The target is a GAF domain-containing protein from Bacillota.

Target sequence, possibly a single domain of the protein: MGLIRIQKTTQKVADAIAAVLDVDVSIVDEKLYRVAATGRNKNKIGERLPENCAFEMVEKNKEPMYIENPGSIKACSNCSVKGKCDVMSTIGYPIIDSDKLIGVIGIIAFDMRQKERIHKNYKSLLIFLGTLGSLISESLSNLKLTCCASKTY

Starting nanobody, numbered sequentially along the chain: QVQLVETGGGLVQAGGSLRLSCAASGRSISDFTVAWFRQAPGTEREFVALIRIDGFTRYADSVKGRFVISRDNDKNMAYLQMNSLKSEDTAIYYCGAREFPRVNGYNPGYKFDYWGQGTQVTVSS

The predicted pose of the binder on its target:
Amino acid sequence: MGLIRIQKTTQKVADAIAAVLDVDVSIVDEKLYRVAATGRNKNKIGERLPENCAFEMVEKNKEPMYIENPGSIKACSNCSVKGKCDVMSTIGYPIIDSDKLIGVIGIIAFDMRQKERIHKNYKSLLIFLGTLGSLISESLSNLKLTCCASKTY
Amino acid sequence: QVQLVETGGGLVQAGGSLRLSCAASGRSISDFTVAWFRQAPGTEREFVALIRIDGFTRYADSVKGRFVISRDNDKNMAYLQMNSLKSEDTAIYYCGAREFPRVNGYNPGYKFDYWGQGTQVTVSS
């Protein structure tokens, strides 16, 4: 049972992050399908992320990652959209429930203003994303505990 | 380059408590995941606990519920509080540090690259 079962909650978290930080947000499930999004990627909800993207490394290692300059060949060398990616900076933060990966919260900068906001605040952002990831994980766990109840957004 | 020095080891009776400290210098510990490892004679170095820059913690099953890792970025310190000690906890304890994956054109490092010299913990019956 994945994040799509709590899509409404997941979208509210993405919207809250975007409202506070004025950055683009994508939240993906464990199979790298976009469950929630704001800004530029809003029309890509339901689509899988490109092969070998940075968030795939976040999932594999279960550790957050901050990519300051994804245009670097070494940082993005295996990404399937290399050369067409207009992301200027990104943070990926894994959502973990009892050692099980359930998704990734992605903070995305598409312009220099967004990039600077991430750069200035990335340590505080990691703490903030950790808290929000826990809330998402708790929301999914609560849904499992109320298995007789109707699933709603 | 960050330098790490462990202190707080010693002899303690089973059931007792001990607090290990890891002092960092040269760079801010706030840029690192900090972990404790331990090694008894004739064994491989064993993971004990880690704490990431975002506050996430992870523990080996053998110490879960008994040990607490923490950090104080203002003092450039990390700690391992060890409670309910057992004879099998006897080992040299090492503090390790790994940079948070902050990539500026290069692949992130996920191995622990910086180590202290270790501090001996001995738990007597």

All structures and binding outcomes here are computed predictions, and none comes from a laboratory measurement.

The first design combines S30L and G105V. The nanobody's Ser30, in CDR1, hydrogen bonds to the target's Lys123, while Gly105, in CDR3, only grazes target residues Asn69, Lys74 and Ala75. The pair is predicted to diminish binding, and no reliable pose emerges. Leucine cannot keep the hydrogen bond and valine restricts the backbone, so either could be responsible.

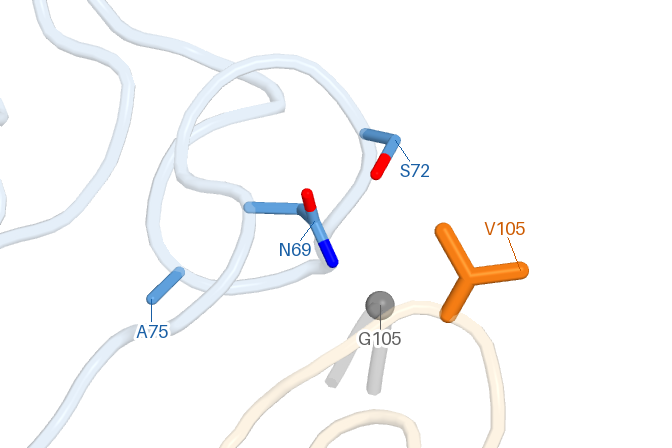
G105V near the target's Asn69, Ser72 and Ala75, with the old side chain in gray, the new one in orange and target residues in blue. Here and below, any dashes link polar atoms that lie close in one sampled model; the description keeps to bonds found in a majority of the models.

Back on the starting sequence, R98P and G105N alter CDR3, where Arg98 forms a salt bridge with the target's Glu63 and Gly105 lies at the edge of the interface. Together they are predicted to diminish binding sharply, and the placement becomes uncertain. Proline removes the charge and constrains the base of the loop, a plausible cause, though Asn105 may contribute.

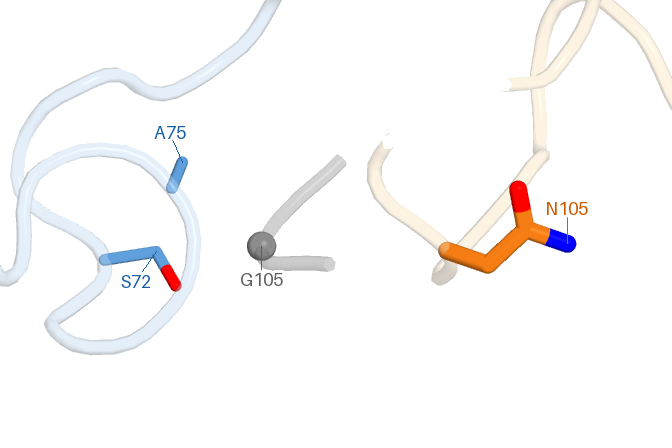
G105N laid onto the earlier design's pose, with the target's Ser72 and Ala75.

Next comes V103K alone. Val103 in CDR3 rests against the target's Met65, Ile67 and Ala75, and its backbone hydrogen bonds to those of Tyr66 and Glu68. The substitution is predicted to boost binding, making this the best design so far. Yet Lys103 finds no consistent partner. The neighboring Pro101 gives up Glu63 and its backbone bond to Tyr66, settling against the target's Tyr66 and Tyr122 instead, while Arg102 loses its packing with Tyr66. The loop appears to reseat itself, but the contacts do not clearly explain the gain.

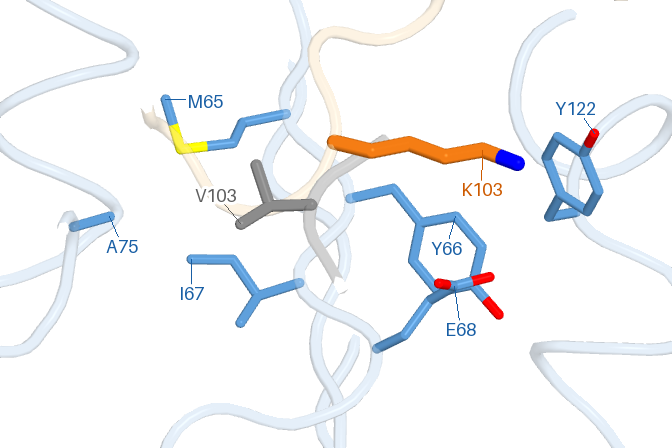
V103K with the target's Met65, Tyr66, Ile67, Glu68, Ala75 and Tyr122.

With Lys103 carried forward, R52Y and R102Y replace two arginines. Arg52 in CDR2 lies against the target's Pro64, and Arg102 in CDR3 now forms a salt bridge with Glu63. A large drop in binding is predicted, with no dependable pose. A rigid ring at position 52 may crowd Pro64, or the lost salt bridge may matter in this arrangement.

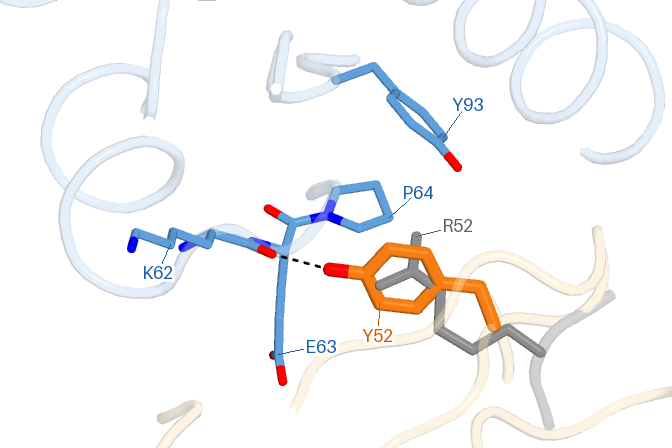
R52Y with the target's Lys62, Glu63, Pro64 and Tyr93.

The next design pairs D31E with P108H. Asp31 in CDR1 makes a salt bridge with the target's Lys123, and Pro108 in CDR3 brushes Met57 and Asn61. These substitutions are predicted to diminish binding greatly, and the nanobody cannot be placed reliably. Glutamate keeps the charge but reaches farther, while histidine removes proline's restraint on the loop. Either might upset the fit.

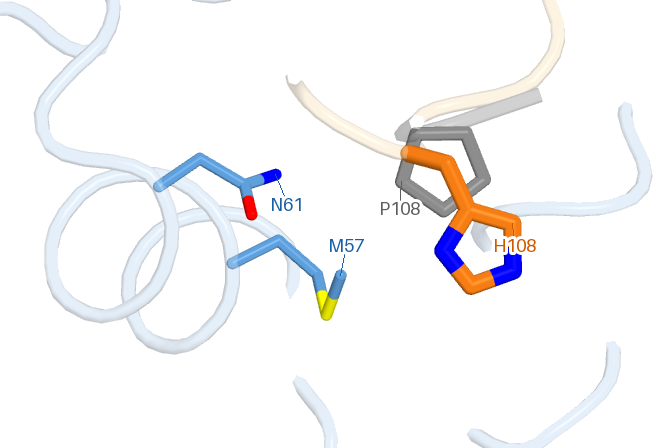
P108H with the target's Met57 and Asn61.

D54V changes a CDR2 aspartate that hydrogen bonds to the target's Tyr93 and nestles against Tyr93 and Leu126. Predicted binding falls steeply, and no convincing pose remains. Valine might seem suited to such hydrophobic neighbors, but it cannot accept a hydrogen bond from the tyrosine hydroxyl. That bond, and perhaps aspartate's ability to support a tight turn, probably helps hold CDR2 in place.

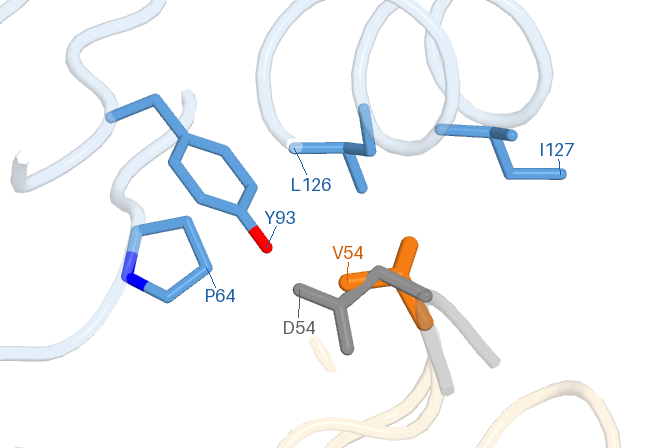
D54V with the target's Pro64, Tyr93, Leu126 and Ile127.

Y110L acts later in CDR3, where Tyr110 now has only a glancing contact with the target's Asn61. It is predicted to boost binding, and Leu110 joins Lys103 in the best design so far. The leucine merely skims Glu63, so direct contact does not account for the improvement. A smaller side chain may let the loop sit more comfortably.

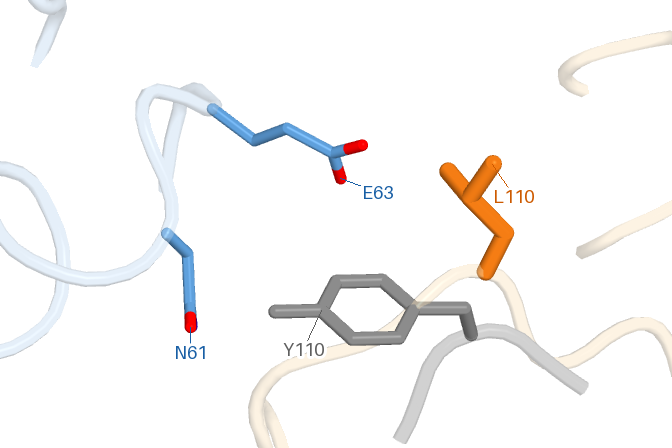
Y110L with the target's Asn61 and Glu63.

On that background come R102Y and G105D, both in CDR3. Arg102 is by now only just in touch with the target's Glu63, and Gly105 has no regular partner. The combination is predicted to diminish binding substantially, despite new contacts. Tyr102 makes a backbone hydrogen bond with the target's Tyr66, and Asp105 lies against Ile73 and Lys74 while hydrogen bonding to the backbone of Lys74 and Ala75. The nanobody's Ile53, Pro101 and Lys103 also pick up Lys123, Leu126 and Tyr66, respectively. However, its Phe100 loses Met65 and Tyr66, and Ile53 loses Leu126. The gains probably come at the expense of more valuable hydrophobic packing.

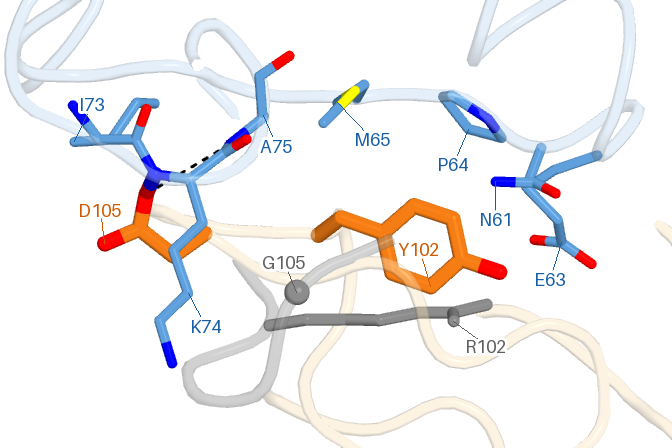
G105D and R102Y with the target's Asn61, Glu63, Pro64, Met65, Ile73, Lys74 and Ala75.

S30D and R52V are then made on the Lys103 and Leu110 design. Ser30 in CDR1 hydrogen bonds to the target's Lys123, while Arg52 in CDR2 contacts Pro64 and hydrogen bonds to Tyr93. A boost in binding is predicted, and both substitutions are kept. Asp30 turns the Lys123 contact into a salt bridge, and Val52 stays against Pro64 without the bond to Tyr93. The pose shifts: the nanobody's Phe56 reaches Lys62 and Glu63, Ile53 meets Lys123, and Asp54 leaves Ile127. The added charge suits the lysine, and the compact valine may let CDR2 approach more closely, but their contributions cannot be separated.

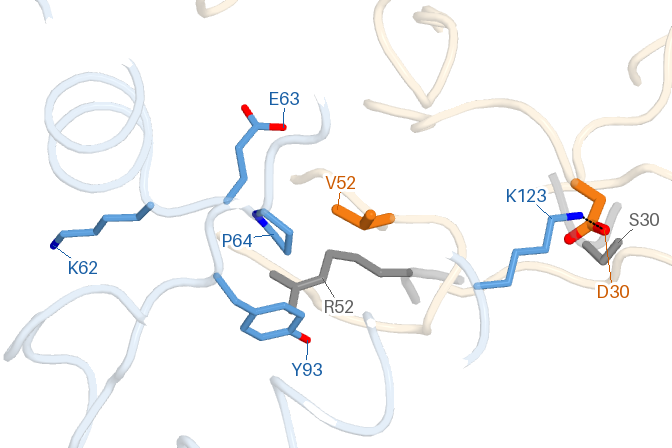
R52V and S30D with the target's Lys62, Glu63, Pro64, Tyr93 and Lys123.

R102Y and G105D now return in this shifted pose. Here the backbone of Arg102 hydrogen bonds to the target's Tyr66 and Glu68, and Gly105 lightly touches Ile67, Asn69 and Ile73. This time the pair is predicted to boost binding, giving a new best design so far. Tyr102 keeps the backbone bond to Tyr66 and lays its ring against Met65, while Asp105 leans on Lys74, whose charge complements its own. The earlier losses at Phe100 and Ile53 do not recur. The substitutions at 30 and 52 seem to have positioned the nanobody so that it can accommodate a pair it previously could not.

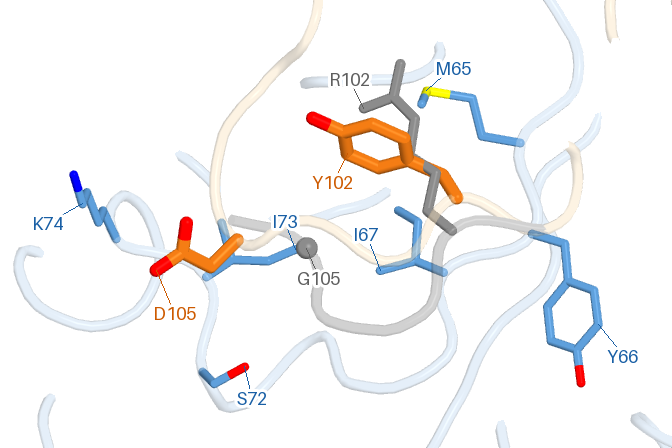
R102Y and G105D with the target's Met65, Tyr66, Ile67, Ser72, Ile73 and Lys74.

From there, F56L and P101A trim two side chains. Phe56 in CDR2 spreads across the target's Lys62, Glu63, Pro64, Tyr93 and Pro94, and Pro101 in CDR3 fits against Tyr66, Glu68 and Tyr122. The design is predicted to diminish binding severely. Leu56 retains only Pro64 and Tyr93, and Ala101 only Tyr66. Both sites lose coverage, which likely explains the result, though not which loss matters more.

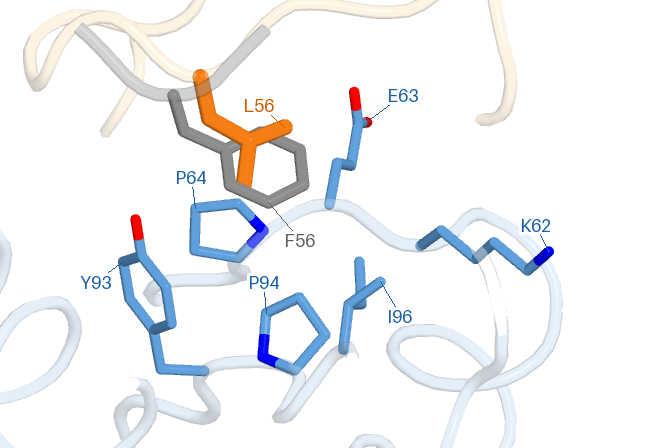
F56L with the target's Lys62, Glu63, Pro64, Tyr93, Pro94 and Ile96.

E99N changes a CDR3 glutamate that has no persistent contact with the target. It is predicted to diminish binding by a wide margin. Asn99 has no partner either, and the nanobody even gains contacts, Phe100 with Pro64 and Tyr106 with Ile67 and Ile73. The interface offers no explanation, so Glu99 may act indirectly, through loop shape or charge.

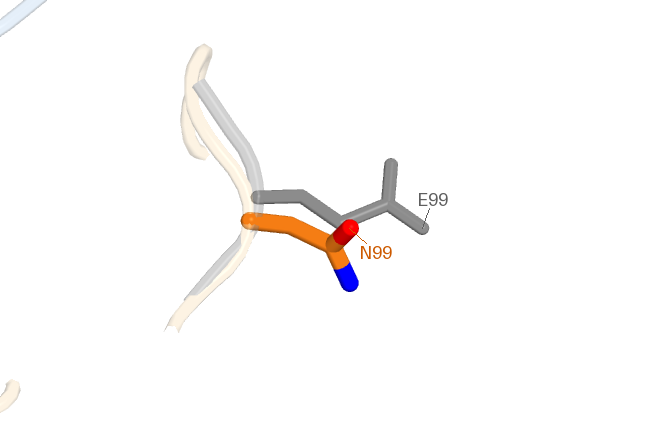
E99N, with no target residue close enough to be drawn.

The following design combines V34M in CDR1 with E99N. Neither Val34 nor Glu99 regularly touches the target. Again a heavy loss of binding is predicted, now without a trustworthy pose. Given its effect alone, E99N is the likelier cause.

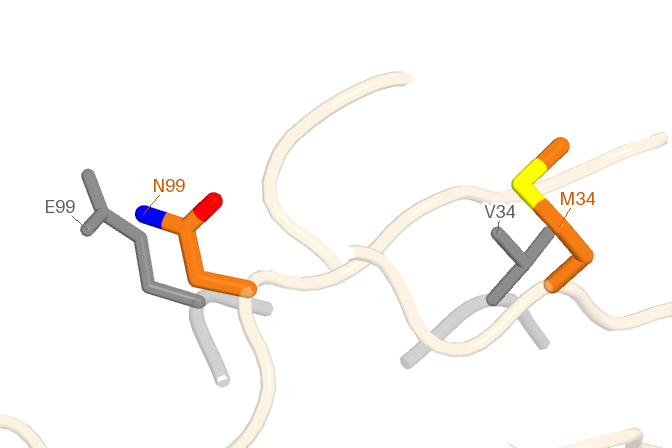
E99N and V34M, with no target residue close enough to be drawn.

V34M is then tried by itself, replacing the same valine away from the interface. Predicted binding is essentially unchanged, and the substitution is not kept. Met34 makes no lasting target contact, and its tolerance further implicates E99N in the previous result. The salt bridge from the nanobody's Asp30 to the target's Lys123 disappears, suggesting that this bridge is not essential.

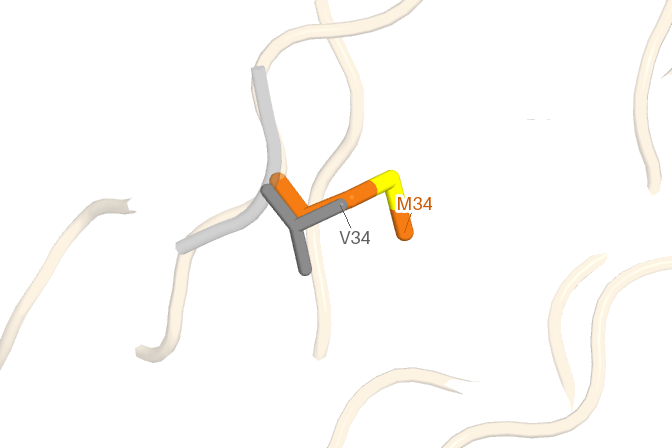
V34M, with no target residue close enough to be drawn.

D31Q and F56M revisit two contact residues: Asp31 in CDR1, salt-bridged to the target's Lys123, and Phe56 in CDR2, covering the patch around Pro64 and Tyr93. They are predicted to diminish binding. Neutral Gln31 lets go of the target, Met56 keeps most of the patch but loses Lys62, and the nanobody's Pro108 parts from Met65. The missing charge and the loss of the flat ring could each play a part.

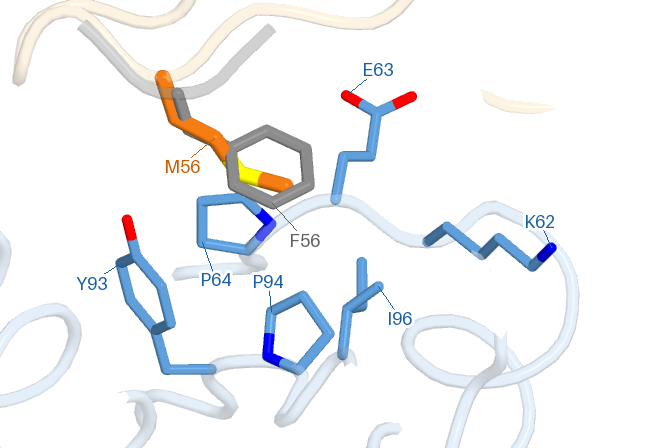
F56M with the target's Lys62, Glu63, Pro64, Tyr93, Pro94 and Ile96.

S28T accompanies V34M in another design, at CDR1 positions where neither Ser28 nor Val34 holds on to the target. The pair is predicted to leave binding about where it was, and is not carried forward. Thr28 and Met34 also stay clear of the interface, which probably explains their tolerance. As with V34M alone, the bridge between Asp30 and the target's Lys123 is lost at no evident cost.

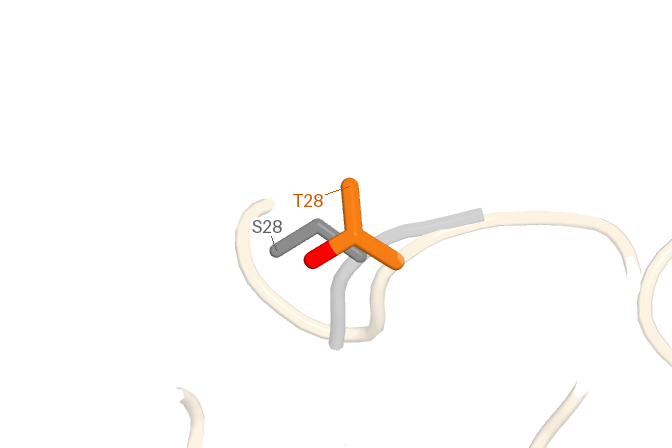
S28T, with no target residue close enough to be drawn.

The best design overall carries S30D, R52V, R102Y, V103K, G105D and Y110L. It is predicted to bind far better than the starting nanobody, and its interface is modelled with confidence.

Final sequence: QVQLVETGGGLVQAGGSLRLSCAASGRSIDDFTVAWFRQAPGTEREFVALIVIDGFTRYADSVKGRFVISRDNDKNMAYLQMNSLKSEDTAIYYCGAREFPYKNDYNPGLKFDYWGQGTQVTVSS

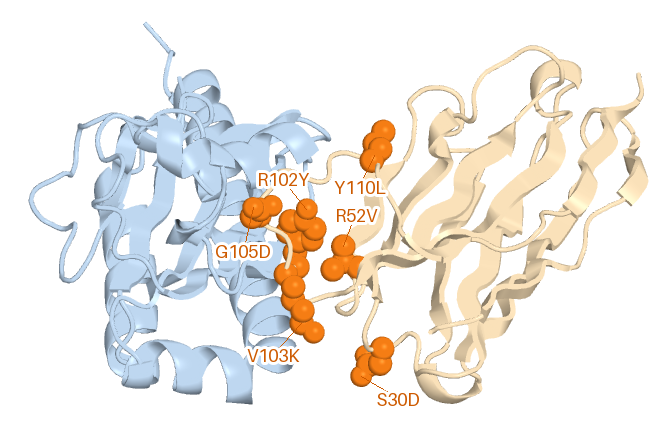
The final complex, with the target in pale blue, the nanobody in pale orange and side chains that differ from the start as orange spheres.

For this target, the predictions favor hydrophobic coverage of two neighboring patches. One spans the strand residues Met65 and Tyr66 and the helical Tyr122 and Leu126. The nanobody covers it with aromatic Phe100 and Tyr102, the rings of Pro101 and Pro108, and aliphatic Ile53, with a backbone hydrogen bond from position 102 to Tyr66. The other, around the target's Pro64, Tyr93 and Pro94, suits a compact valine at nanobody position 52, a broad phenylalanine at 56, and an aspartate at 54 to hydrogen bond with Tyr93.

Around these patches, the predictions favor complementary charges: Asp31 and, less critically, Asp30 facing the target's Lys123, Arg98 facing Glu63, Lys103 beside Glu68, and Asp105 beside Lys74. They also favor leucine over tyrosine at 110 and keeping Glu99, although direct contacts explain neither preference. They argue against a nonpolar replacement for Asp54, against trimming positions 56 and 101 together, and against new peripheral contacts that pull Phe100 and Ile53 off their partners. Tyr102 and Asp105 are favored only once Asp30 and Val52 are in place, so a substitution needs to be judged in the pose it will occupy.